User: The target is the ACT domain of the bifunctional uridylyltransferase/uridylyl-removing enzyme from Nitrobacter hamburgensis.

Target sequence: VIEVSGLDRPGLLFQLTAAISKLNLNIASAHVATFGERARDVFYVTDLLGARITAPTRQAAIKRALIHLLANGGAAEQSVG

Starting minibinder: GSPFLGKEFIREVDLGDGYIVKMKLTQISENRVIVKARTPNGLKIDVDFEDESAESEEDVDRFFDRAKELIAPIVENVRKKEAAQ

Reply: Every structure, gain, loss and neutral effect here is a computational estimate, not a measurement.

User: The first design changes the binder's K to P at position 44 and D to E at position 48. K44 makes a backbone hydrogen bond with target A30; D48 bonds likewise with target V32 and T34 and touches H31 and A33. Verdict?

Reply: Slightly beneficial, as predicted, so this becomes the working design. The backbone bonds persist, P44 adds contact with target S29, and E48 still touches target A33. Proline may steady the pairing strand, but neither change is isolated.

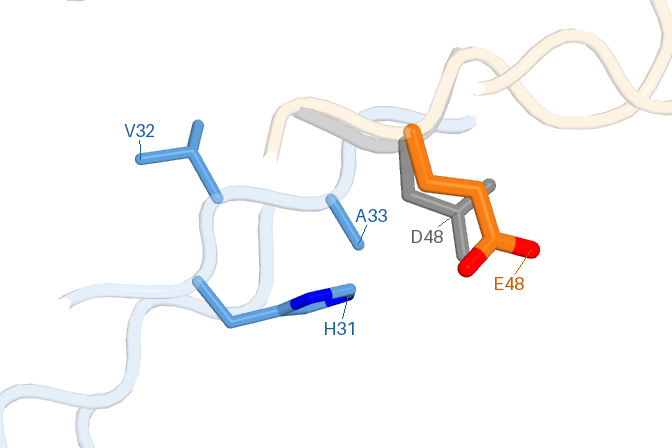
D to E at position 48 beside target H31, V32 and A33, with the old side chain gray, the new orange and target residues blue. Each close-up shows one of several predicted models, with close polar atoms joined by dashes; some don't hold up in repeat predictions, and the text doesn't count them.

User: Next come S to E at position 29, E to P at position 50 and S to T at position 56. Only E50 engages the target, through a T34 backbone bond, F35 contact and an R40 salt bridge. Does this favour binding or disfavour it?

Reply: Neither, the predictions suggest. P50 rests against target T34 and F35 but, lacking an amide hydrogen and a charge, loses the bond and bridge. Contacts gained elsewhere may compensate.

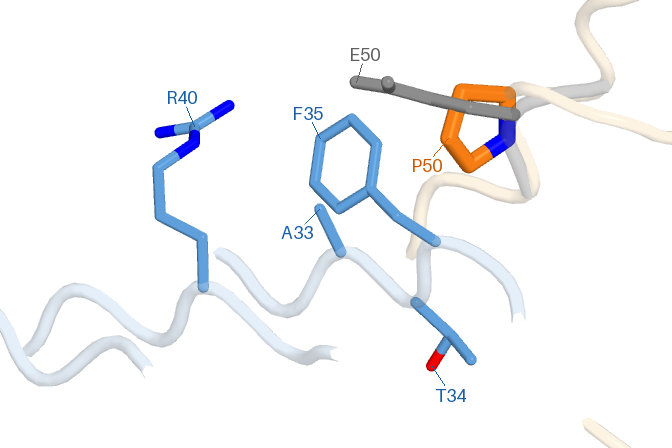
E to P at position 50, near target A33, T34, F35 and R40.

User: Do E to D at position 48 and E to L at position 50, which face target V32 through F35 and R40, give stronger binding than the working design?

Reply: No; predicted binding about matches it. D48 touches target H31 and A33, and L50 keeps the bond to target T34 and contact with F35. The salt bridge looks dispensable.

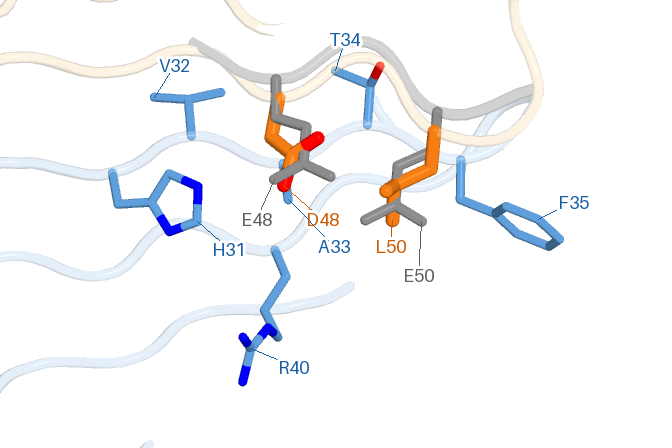
E to D at position 48 and E to L at position 50, along target H31 through F35 and R40.

User: In the binder's helix, L70 touches target L13 and N77 bonds to target T17's backbone. Rate L to N at position 70 with N to R at position 77 as positive, negative or null for affinity.

Reply: Most likely null, as modelled. N70 only grazes target L13, V32 and T34, while R77 lies against target T17 and A18, perhaps offsetting the lost leucine packing.

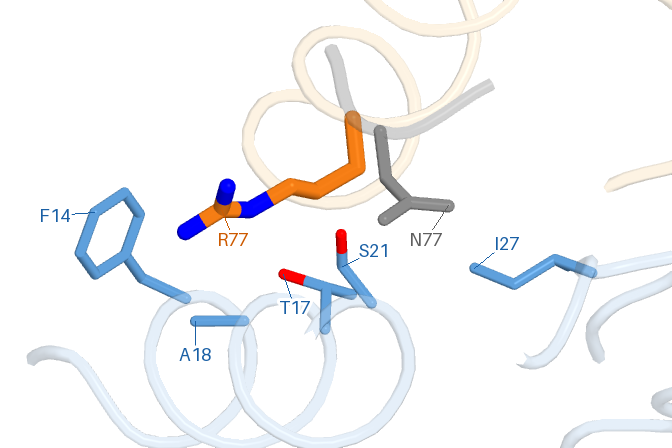
N to R at position 77, near target F14, T17, A18 and S21.

User: Take L to Y at position 43, D to Y at position 46 and P to L at position 73. L43 touches target A28, D46 pairs with target A30 and V32 and touches H31, and P73 meets target L13 and F14. Improvement or liability?

Reply: A large predicted liability. No reliable bound arrangement emerges, so contacts cannot explain it. Two tyrosines might crowd the pairing strand.

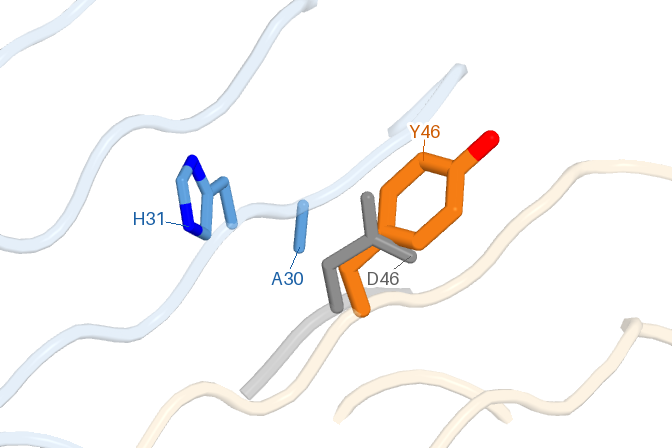
D to Y at position 46, with target A30 and H31.

User: Verdict on N to S at position 41, in a loop, and K to V at position 68, in the helix? Neither has lasting target contact.

Reply: Predicted neutral. The replacements also stay off the target, which probably explains it.

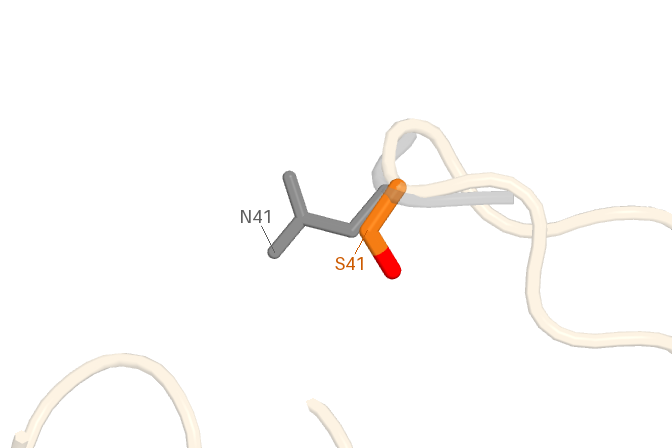
N to S at position 41, with no target residue nearby.

User: E48 pairs with target V32 and T34 and touches A33. Does E to Q at position 48 favour binding or disfavour it?

Reply: Neither, it seems from the model. Q48 keeps those contacts, suggesting that negative charge is unnecessary here.

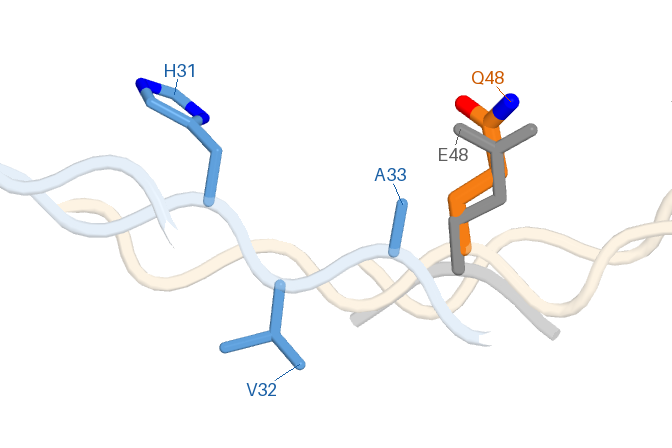
E to Q at position 48, beside target H31, V32 and A33.

User: E50 meets target T34, F35 and R40; P73 meets target L13 and F14. Do E to Y at position 50 and P to Y at position 73 strengthen binding?

Reply: No; computed binding stays about level. Y50 keeps its backbone bond and touches target A33 and F35. Y73 touches target P10 and F14, and its backbone bonds to target T17. Both sites apparently have room for a ring.

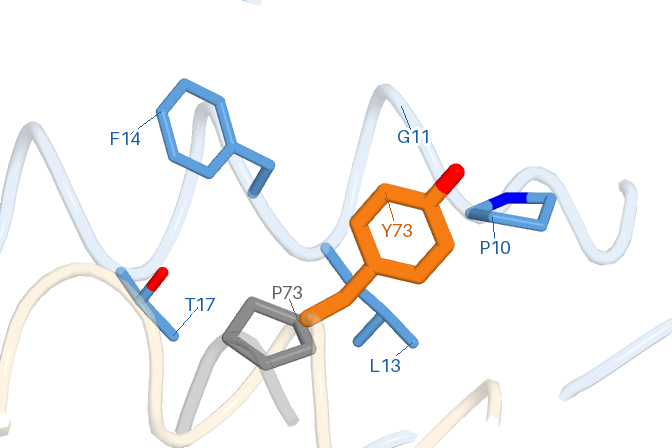
P to Y at position 73, near target P10, L13, F14 and T17.

User: Rate L to K at position 70 with K to Q at position 81. L70 touches target L13; K81 only brushes target S21, N24, L25, N26 and L48.

Reply: Most likely positive for predicted affinity, and both changes join the working design. K70 forms a salt bridge with target D8 while still touching L13, as suits a charged tip on a long hydrocarbon stem. Q81 touches target N26 and bonds to I27's backbone. Either change could supply the gain.

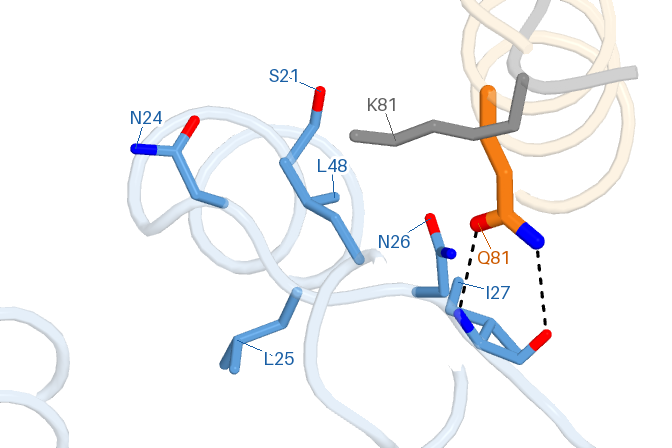
K to Q at position 81, among target S21, N24 through I27, and L48.

User: Now N to R at position 31, E to K at position 50 and D to G at position 51. Loop residue N31 has no lasting target contact, E50 engages target T34, F35 and R40, and D51 grazes target F35. Improvement or liability?

Reply: Predicted binding improves, making this the working design. R31 stays off the target, G51 still grazes target F35, and K50 keeps target T34 and F35 but loses the bridge. Binder N77 gains contact with target F14. The changed residues' contacts don't explain the gain; glycine may relax the loop after the strand.

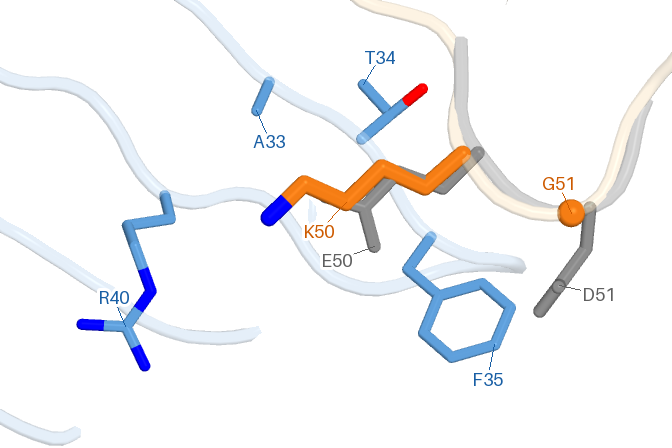
E to K at position 50 and D to G at position 51, near target A33, T34, F35 and R40.

User: Verdict on I to S at position 74 and Q to S at position 81? I74 sits against target L13, T17 and F43; Q81 touches target S21 and bonds to L25 and N26.

Reply: Strongly detrimental, by prediction. S74 touches target L13 and T17 and bonds to the L13 and F14 backbone, but misses F43. S81 bonds to target S21. Small, polar serine probably cannot replace isoleucine's hydrophobic packing, though both changes may contribute.

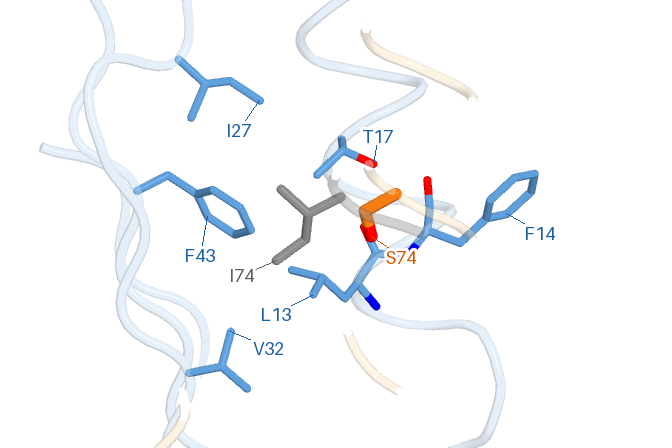
I to S at position 74, facing target L13, F14, T17 and F43.

User: Consider E to D at position 12, P to K at position 44 and K to L at position 50. E12 is off the interface, P44 meets target S29 and A30, and K50 meets target T34 and F35. Is binding favoured or disfavoured?

Reply: Neither, as computed. D12 stays off the target and the backbone bonds survive, though K44 loses target S29. Pairing seems to matter more here than side-chain identity.

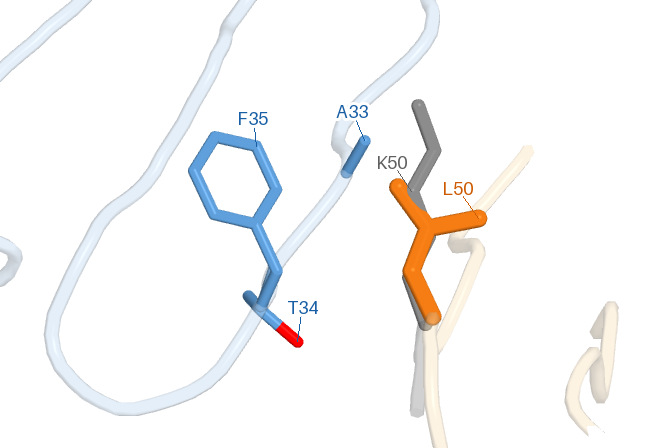
K to L at position 50, beside target A33, T34 and F35.

User: Does R to V at position 38, a strand site without lasting target contact, bring stronger binding?

Reply: Yes, slightly stronger binding is predicted, and the working design takes it. V38 makes no lasting contact either, so the interface offers no explanation. Valine's preference for strands may stabilize the binder.

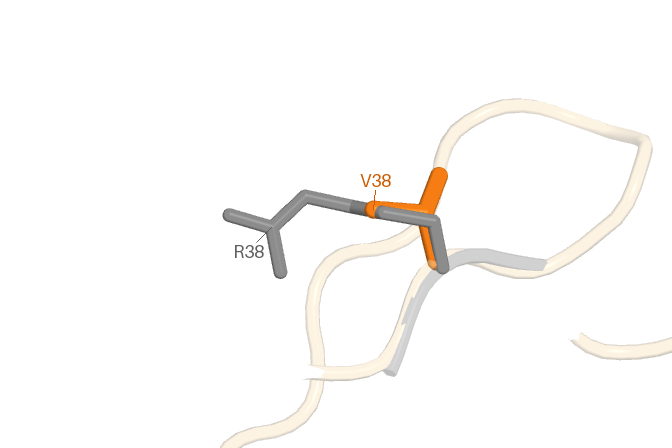
R to V at position 38, with no target residue nearby.

User: Rate I to F at position 45 with D to S at position 46. I45 grazes target A30; D46 pairs with target A30 and V32 and touches H31.

Reply: Most likely negative for modelled affinity. F45 touches target I27, S29 and A30, while S46 keeps the pairing and bonds to target H31. However, binder L43 loses target I27 and A28, and P44 loses its backbone bond, so the ring may displace that end of the strand.

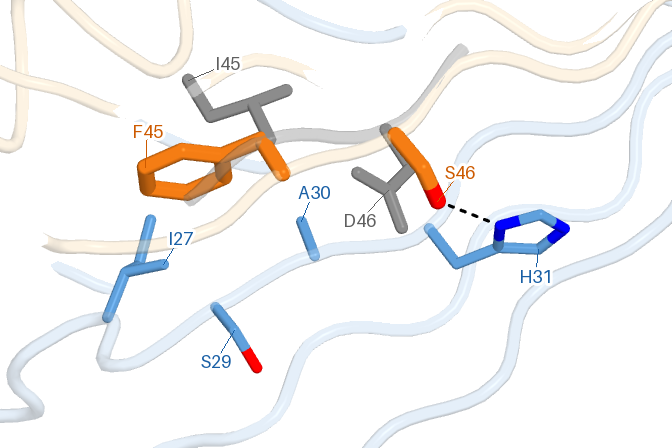
I to F at position 45 and D to S at position 46, with target I27, S29, A30 and H31.

User: Do I to W at position 45 and I to S at position 74 improve binding, or are they a liability? I45 skims target A30, and I74 contacts target L13, T17 and F43.

Reply: A severe predicted liability. W45 reaches target T17, I27, A30 and F43, and S74 meets target L13 and T17, but binder P73 and N77 lose target F14. Tryptophan apparently cannot make up for the missing I74 and may push the helix aside.

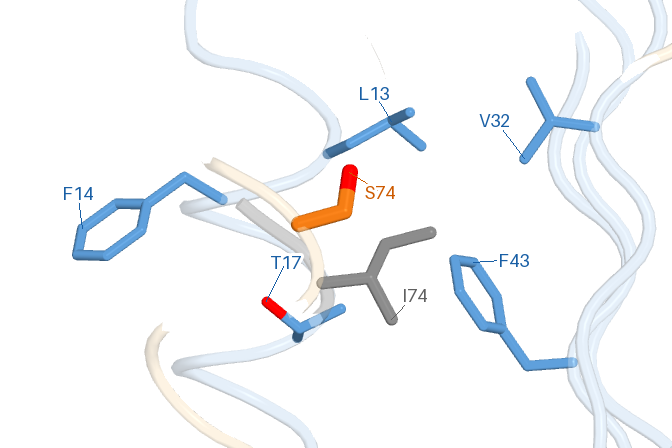
I to S at position 74, near target L13, F14, T17, V32 and F43.

User: Verdict on E to T at position 48 and F to Y at position 49? E48 now bonds to target H31, alongside its pairing and A33 contact; F49 grazes target T34.

Reply: Detrimental, as predicted. T48 keeps the pairing and target A33 but loses H31, as does binder D46. Y49 still grazes target T34. Threonine may suit this site poorly, or tyrosine's hydroxyl may disturb the binder's own packing.

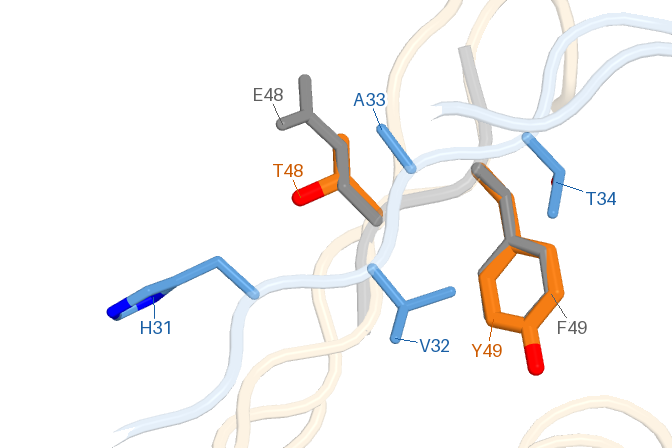
E to T at position 48 and F to Y at position 49, along target H31 through T34.

User: L43 touches target I27 and A28, and D46 lies along target A30 through V32. Do L to W at position 43 and D to L at position 46 favour binding or disfavour it?

Reply: They strongly disfavour it in the model. L46 keeps the old contacts, but W43 shifts to target A28 and S29, and binder I74 loses target L13 and T17. Bulk at 43 may unseat the helix, consistent with the earlier tyrosine design, though both designs also replace D46.

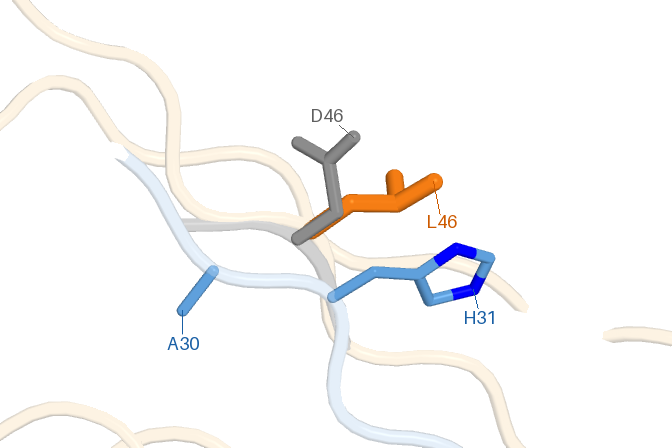
D to L at position 46, beside target A30 and H31.

User: Does K to T at position 22, a strand site off the interface, strengthen binding?

Reply: No; expected binding about matches the working design, probably because T22 also stays clear of the target.

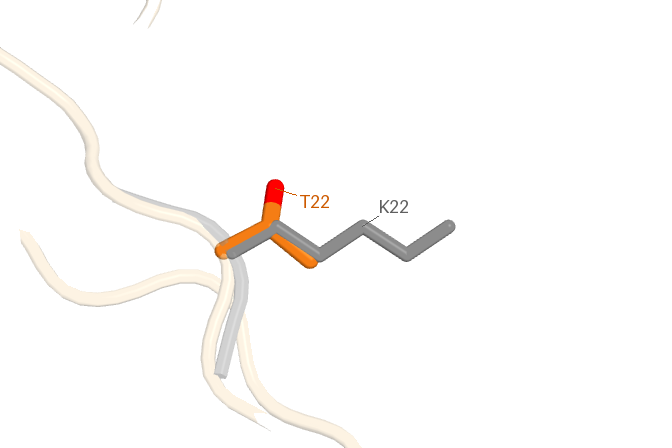
K to T at position 22, with no target residue nearby.

User: Which design is best overall, and what does this target want?

Reply: The working design, carrying R31, V38, P44, E48, K50, G51, K70 and Q81, is predicted to bind far better than the start.

Final sequence: GSPFLGKEFIREVDLGDGYIVKMKLTQISERRVIVKAVTPNGLPIDVEFKGESAESEEDVDRFFDRAKEKIAPIVENVRKQEAAQ

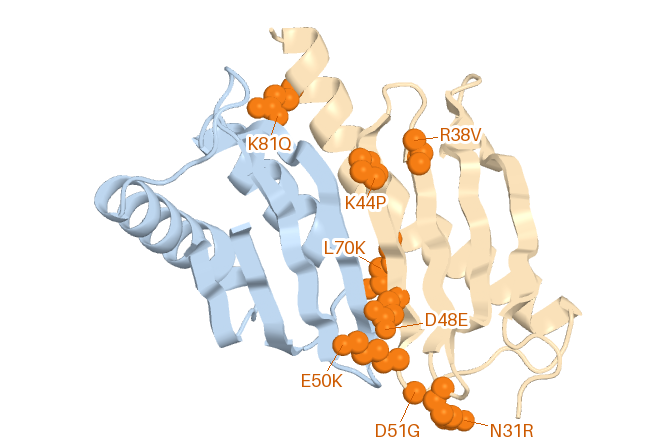
The final complex, with the target pale blue, the binder pale orange and side chains that differ from the start as orange spheres.

The predictions favour a binder strand whose positions 44, 46, 48 and 50 pair with the target backbone at A30, V32 and T34. Position 44 accepts P or K, 48 accepts E, D or Q, and 50 tolerates varied side chains. L43, I45 and D46 are safest retained.

On the binder's helix, they favour hydrophobic I74 against target L13, T17 and F43, flanked by K70 reaching target D8 and Q81 bonding to the target backbone. They disfavour designs with aromatics at 43 or 45, serine at 74, or T48 with Y49, although each of these appears only alongside other changes.